# Mutating a nanobody against a Halobaculum Mrr domain protein

The target is a restriction endonuclease type IV Mrr domain-containing protein from Halobaculum, possibly just one domain of it.

Target sequence: MRHPADRLAALPDGKFAAFAERLGGIWPEFEAAASPATPDGTVEVSLTRDRPEGPPERAVVSLRREPVTAADVDEFAAFADERDLTFAVLATVDEVDPDATRRARAGPVDVYDGVGLVSLARDADVTLPAADGDDREHE

Starting nanobody, numbered sequentially along the chain: QVQLQESGGGLVQAGGSLRLSCAASGSISRNSPMGWYRQAPGKQREFVAISRNGKTTYAGSVKGRFTISRDNAKNTVYLQMNSLEPEDTAVYYCNVYNLFDDYWGQGTQVTVSA

Here is the predicted structure of the unmutated complex.
Amino acid sequence: MRHPADRLAALPDGKFAAFAERLGGIWPEFEAAASPATPDGTVEVSLTRDRPEGPPERAVVSLRREPVTAADVDEFAAFADERDLTFAVLATVDEVDPDATRRARAGPVDVYDGVGLVSLARDADVTLPAADGDDREHE
Amino acid sequence: QVQLQESGGGLVQAGGSLRLSCAASGSISRNSPMGWYRQAPGKQREFVAISRNGKTTYAGSVKGRFTISRDNAKNTVYLQMNSLEPEDTAVYYCNVYNLFDDYWGQGTQVTVSA
């Protein structure tokens, strides 16, 4: 049996985009908006939630196919600082380099590899893509 | 799964100072905001200060008098309250949150007498 994370890494482009669009369901208390994929295939999900009598929460989840490096963490931390984000999540359906994990622990960015994304989706009851060709691909 | 333990409240004369502490038990990410709210008798709970990612934000009524600081190694946030005024009298609540969960302490009373 392959781990569900292996299925995320193997997703065809159409199913990857569909999964990225569902990421907002992981955080149902937030108002979510997915951006069109960037030229490198990254999908950003913007999350906003008001706080009673306090500053609003703004977060971005950046989902990509490629592994996450320490340089990627630094770049996303600068992005989060520029945008004054409350939370910043850098996620991949692949692996996070050990150096990237250490860099994220010291800074403002949370990182998730494919295994971590499966855990988040499962805990939030967000449906994962089917193991065999989804009938949606027949459209 | 995070429990918050507040301390440092009490009675103080106007112009005095107090330092509040809030220790969190459990695992807290560095980027989880930790901060303080307060509620005076007959009023709604209001924001006081928050620390996230090395940045601090204050309510206008306390800016310049209150200082929030954070020790991530101890999962603890502090509120140094200087130049206290009678209108600062309230129950002060510690708050910690992330994308998934929102945690509140039981509160600590601060009373500022004339």

All structures and binding outcomes here are computer predictions, not measurements.

## Asn31 to Arg and Pro33 to Val

Together, these CDR1 mutations improved predicted binding. Asn31 had hydrogen-bonded to the target's Asp110 and Pro108 backbone. Arg made a salt bridge with Asp110, lay along Gly107 to Asp110, and hydrogen-bonded to the Ala104 and Arg105 backbone. Val33 kept proline's contact with target Phe87 but lost Thr86. Neither mutation could be credited separately, and both entered the template, the best design so far.

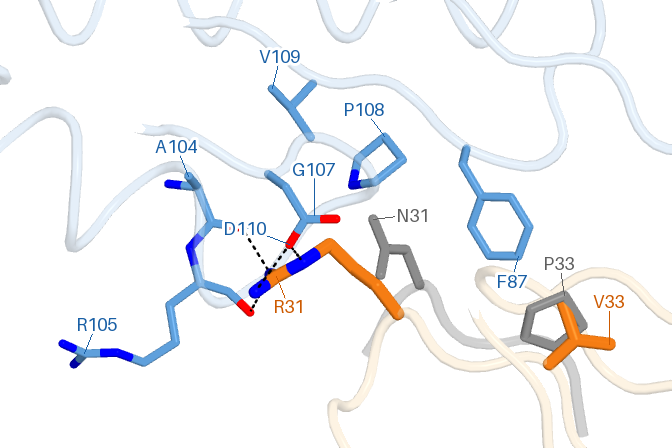
Asn31 to Arg and Pro33 to Val near target Phe87, Pro108 and Asp110, with old side chains gray, new ones orange and target residues blue. Here and below, any dashes link polar atoms that lie close in one sampled model; only those that persist from model to model count as bonds in the text.

## Phe100 to Trp

Changing Phe100 to Trp in CDR3 left predicted binding essentially unchanged. Both rings rested against the target's Trp27 and Leu120. The larger indole also reached Ile26 without evident benefit, so Phe stayed.

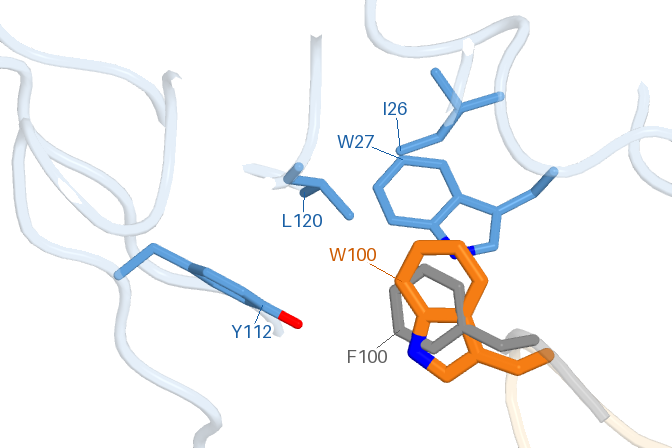
Phe100 to Trp beside target Ile26, Trp27 and Leu120.

## Arg31 to Tyr

With Arg31 to Tyr, the modelled interaction became much weaker, and the nanobody could not be placed reliably. A rigid, neutral ring may fit poorly where flexible Arg had reached the target's Asp110 and nearby backbone.

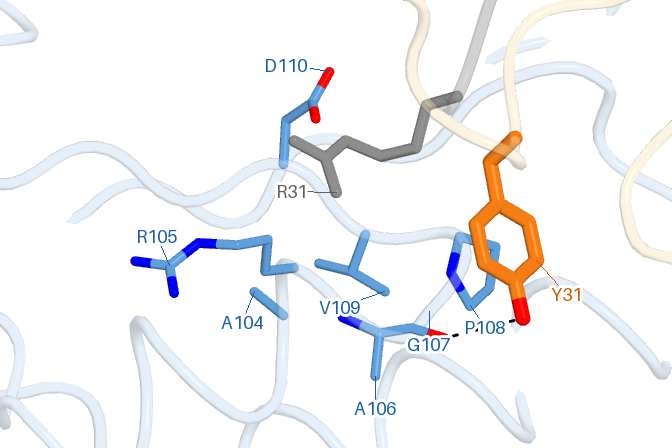
Arg31 to Tyr near target Ala104 through Asp110.

## Asn53 to Phe

Asn53 to Phe, in CDR2, was expected to help. Asn had touched only the target's Pro108, whereas Phe covered Ala106, Gly107 and Pro108, a small nonpolar surface that plausibly suits a flat ring. Elsewhere, nanobody Arg45 gained a salt bridge with target Glu53, while nanobody Tyr97 lost a hydrogen bond to target Glu57. Phe53 joined the template.

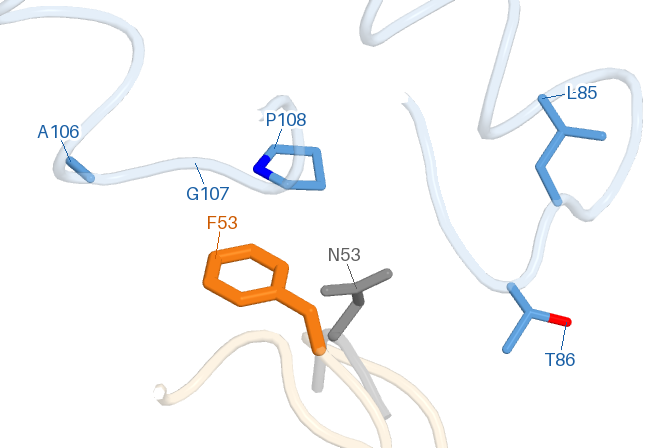
Asn53 to Phe beside target Ala106, Gly107 and Pro108.

## Leu99 to Trp

Predicted binding fell sharply with Leu99 to Trp, leaving the complex uncertain. This CDR3 leucine had nestled among the target's aromatic Trp27, Phe30 and Phe87. Trp is also hydrophobic, but probably too bulky for that space.

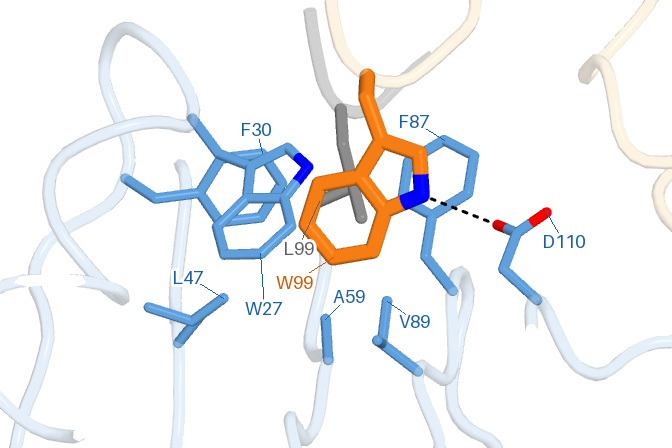
Leu99 to Trp among target Trp27, Phe30 and Phe87.

## Arg52 to Lys

The CDR2 mutation Arg52 to Lys greatly weakened the modelled interaction. Lys kept the salt bridge with target Asp84 and the contact with Thr86, but lost the hydrogen bond to the Leu85 backbone. Arginine's broad guanidinium group can engage several acceptors at once, which may explain why charge alone was insufficient.

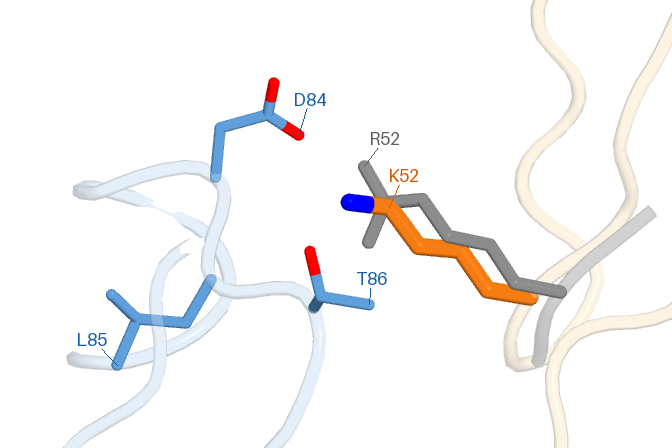
Arg52 to Lys beside target Asp84, Leu85 and Thr86.

## Tyr97 to Ile

Tyr97 to Ile, in CDR3, was expected to hurt badly, and no dependable binding arrangement emerged. Tyr had lain against the target's Arg51, Glu57 and Phe87. A branched side chain with no polar group may be ill suited to those two charged neighbours.

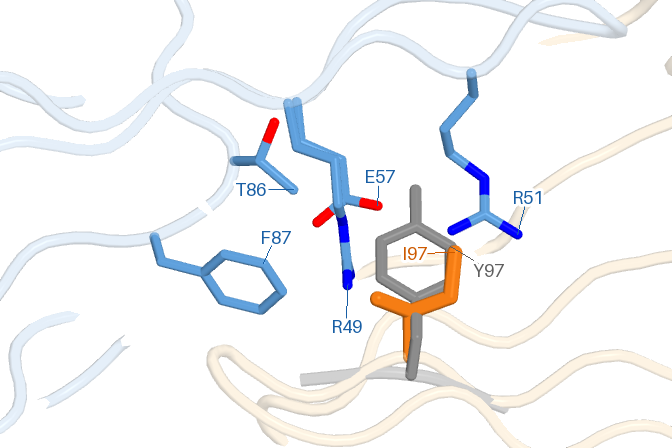
Tyr97 to Ile, laid onto the earlier design's pose, near target Arg51, Glu57 and Phe87.

## Arg31 to Asn and Phe53 to Arg

This pair of mutations reduced predicted binding. Asn31 replaced the salt bridge to target Asp110 with a hydrogen bond and no longer reached Ala104. Arg53 touched only the target's Pro108, giving up Ala106 and Gly107. This variant alone could not show which change was responsible.

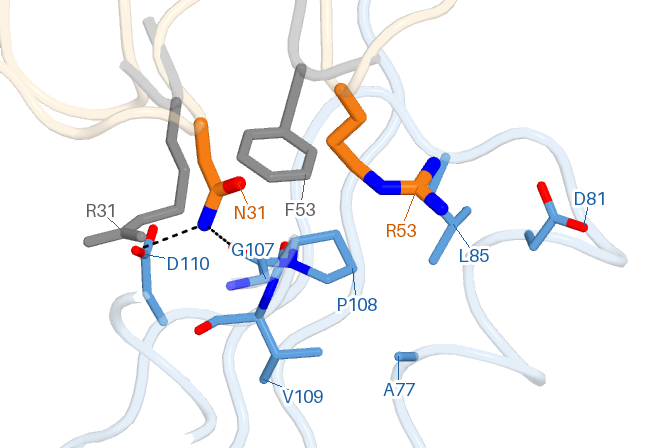
Arg31 to Asn and Phe53 to Arg near target Gly107, Pro108 and Asp110.

## Phe100 to Lys

The modelled interaction weakened with Phe100 to Lys. Lys only grazed the target's Trp27 and Leu120, where Phe and Trp had both made good contact. A slender, charged side chain probably covers this hydrophobic patch poorly.

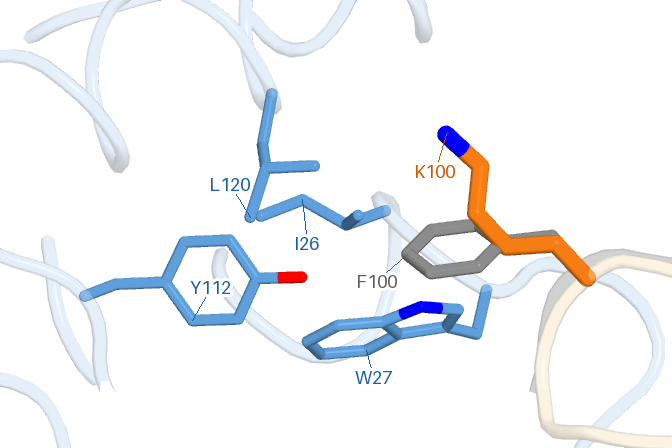
Phe100 to Lys near target Trp27 and Leu120.

## Leu99 to Thr

Leu99 to Thr greatly reduced predicted binding and left the nanobody's position in doubt. Shorter and partly polar, Thr presumably could not fill the space between the target's Trp27, Phe30 and Phe87.

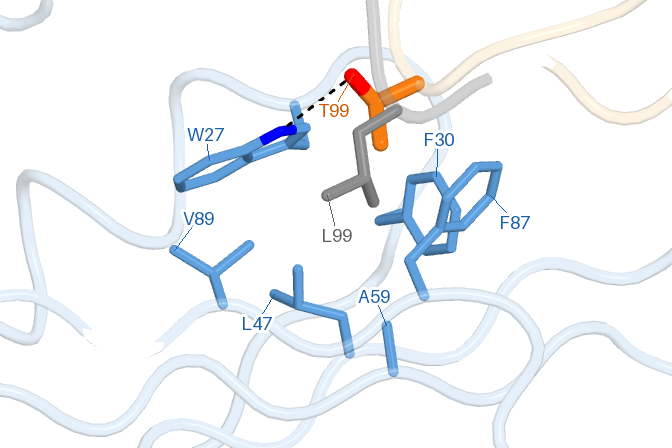
Leu99 to Thr among target Trp27, Phe30 and Phe87.

## Leu99 to Gln

For Leu99 to Gln, the modelled interaction was also far weaker, with no trustworthy complex. Gln has enough length, but burying its polar amide among the target's aromatic rings would probably be costly.

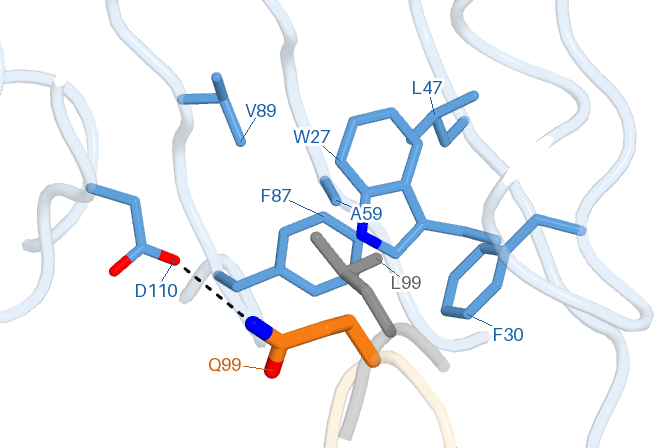
Gln replacing Leu99 near target Trp27, Phe30 and Phe87.

## Phe53 to Ile

Phe53 to Ile was expected to hurt. Ile still met the target's Gly107 and Pro108 but missed Ala106, and nanobody Lys55 lost its salt bridge with target Asp81. The ring's breadth seemed to matter beyond simple hydrophobicity.

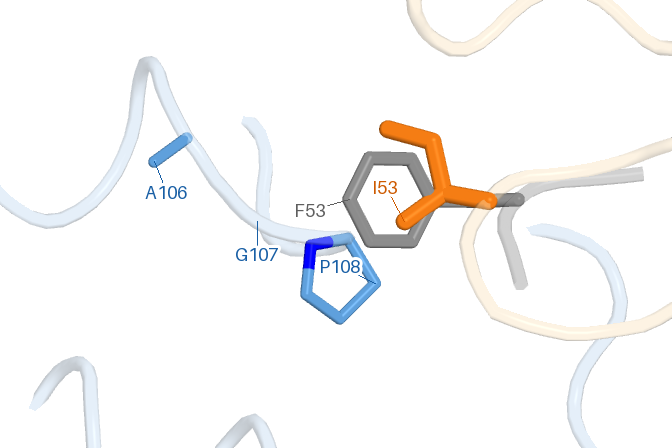
Phe53 to Ile beside target Ala106, Gly107 and Pro108.

## Leu99 to Val

Shortening Leu99 to Val made predicted binding much poorer, and the binding mode was unresolved. Val is nonpolar but may fall short of the target's three rings. Together with Trp, Thr and Gln, it suggested that this pocket selects for both shape and hydrophobicity.

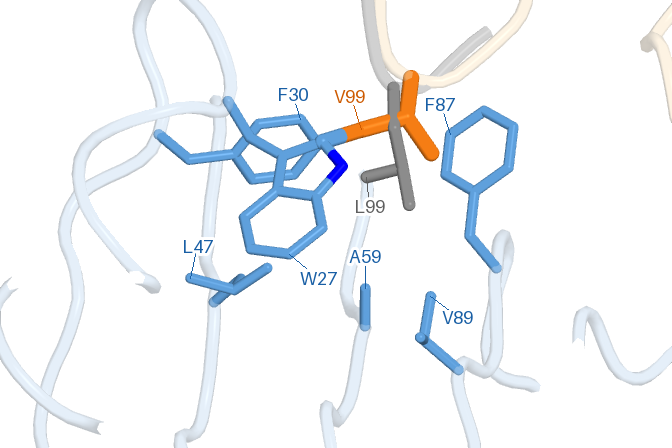
Leu99 to Val among target Trp27, Phe30 and Phe87.

## Arg31 to Asn

On its own, Arg31 to Asn made little difference to predicted binding. Asn lost the salt bridge and backbone hydrogen bonds, but still touched target Pro108 and hydrogen-bonded to Asp110. Nanobody Arg30 gained contacts with target Arg105, perhaps compensating.

In hindsight, this pointed to Val33 as the likelier source of the first gain, and to Arg53 as the cause of the loss in the other double variant. The template kept Arg31.

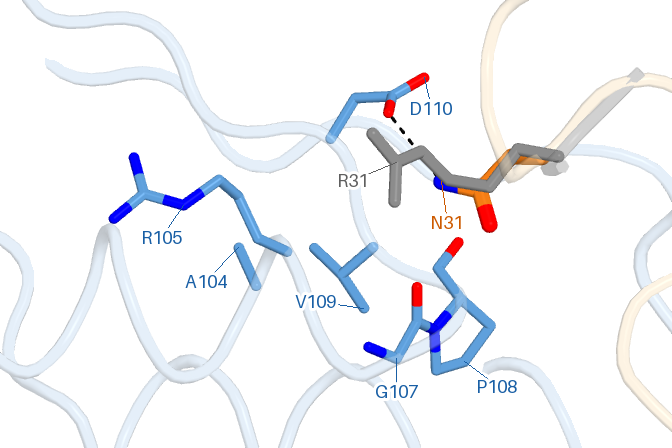
Arg31 to Asn near target Ala104, Pro108 and Asp110.

## Val33 to Ile

Val33 to Ile weakened the modelled interaction substantially. Ile kept the contact with target Phe87 and added Thr86, while nanobody Asp102 came close to the similarly charged target Glu29. These contacts do not clearly explain so large a loss, though the extra carbon may have shifted the fit.

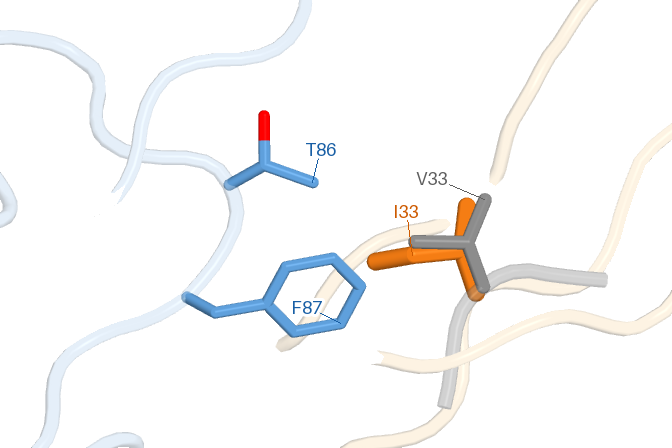
Val33 to Ile beside target Thr86 and Phe87.

## Tyr97 to Ser

Predicted binding improved greatly with Tyr97 to Ser. The ring's packing against the target's Arg51, Glu57 and Phe87 gave way to a hydrogen bond with Glu57. The nanobody's framework also shifted: Tyr37, Arg45 and the Phe47 backbone exchanged contacts with target Glu53 for contacts with Pro52.

A small polar residue may have let that target loop settle better while still satisfying Glu57, a combination neither Tyr nor Ile offered. Ser97 was carried into the template.

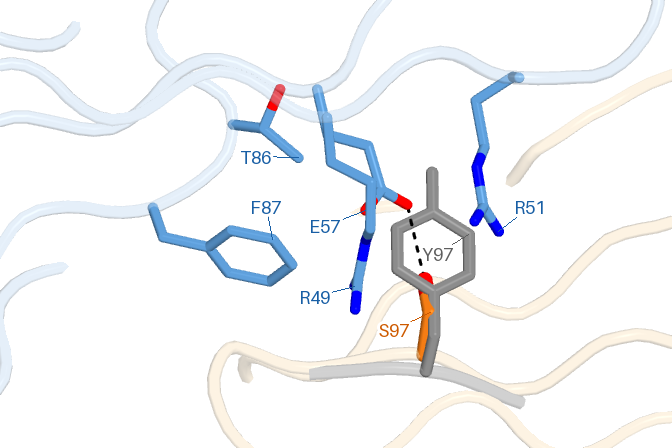
Tyr97 to Ser near target Arg51, Glu57 and Phe87.

## Asp101 to Gly

Asp101 to Gly, in CDR3, had no clear effect on predicted binding. Asp had only brushed the target's Arg49, and Gly was similarly remote from Arg49 and Glu29. CDR1 gained some contacts while the framework lost those with target Pro52. Asp101 was retained.

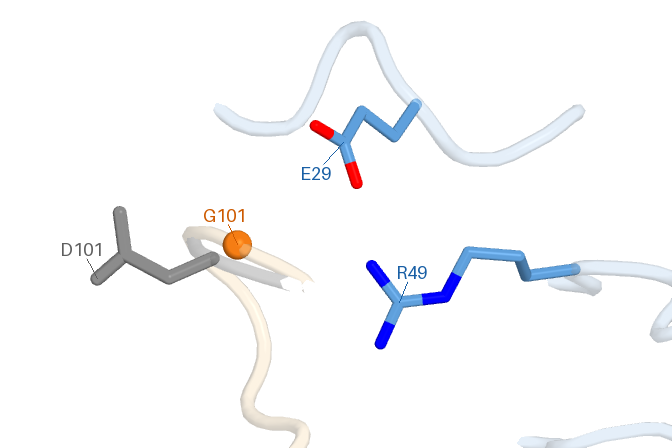
Asp101 to Gly near target Glu29 and Arg49.

## Ser97 to Asp

Ser97 to Asp was expected to hurt severely, and the model found no convincing placement. Ser had hydrogen-bonded to the target's Glu57, which a negatively charged Asp would probably repel.

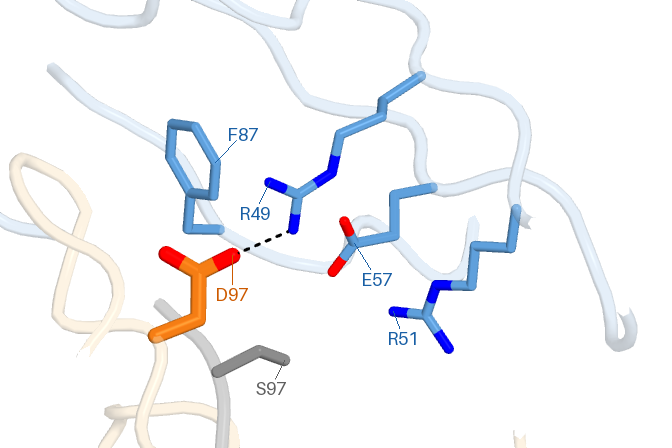
Ser97 to Asp near target Arg51 and Glu57.

## The final design

The best design carried Asn31 to Arg, Pro33 to Val, Asn53 to Phe and Tyr97 to Ser. Its predicted binding was far better than the starting nanobody's, with a confidently modelled interface.

Final sequence: QVQLQESGGGLVQAGGSLRLSCAASGSISRRSVMGWYRQAPGKQREFVAISRFGKTTYAGSVKGRFTISRDNAKNTVYLQMNSLEPEDTAVYYCNVSNLFDDYWGQGTQVTVSA

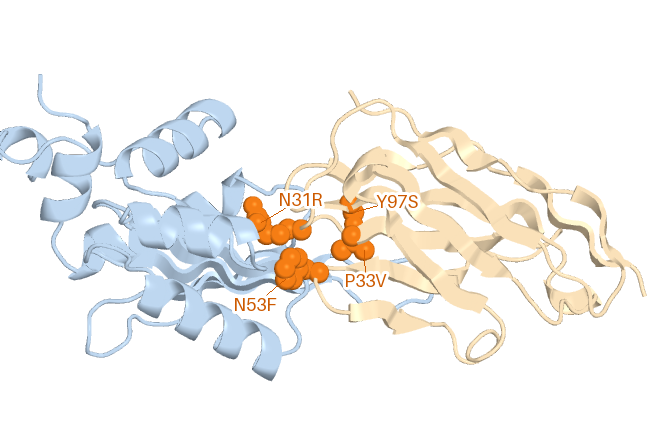
The final complex, with the target pale blue, the nanobody pale orange and side chains that differ from the start as orange spheres.

## What this target wants from a binder

The predictions favor closely fitted nonpolar side chains: Leu99 among the target's Trp27, Phe30 and Phe87, Val33 against Phe87, Phe or Trp at nanobody position 100 against Trp27 and Leu120, and Phe53 over Gly107 and Pro108.

For polar contacts, they favor Arg52 engaging the target's Asp84 and Leu85 backbone, and a small, neutral Ser97 beside Glu57. Nanobody position 31 accepts Arg or Asn facing Asp110, and the side chain at 101 appears dispensable. Nanobody Asn95, Asp102 and Tyr37 also meet target Arg51, but were never mutated.

On the nanobody, the predictions disfavor resizing Leu99 or making it polar, Ile at 33, Tyr at 31, Lys at 52 or 100, Ile and probably Arg at 53, and Ile or Asp at 97. Even conservative substitutions can carry a large predicted cost here, so fit counts for more than simply adding contacts.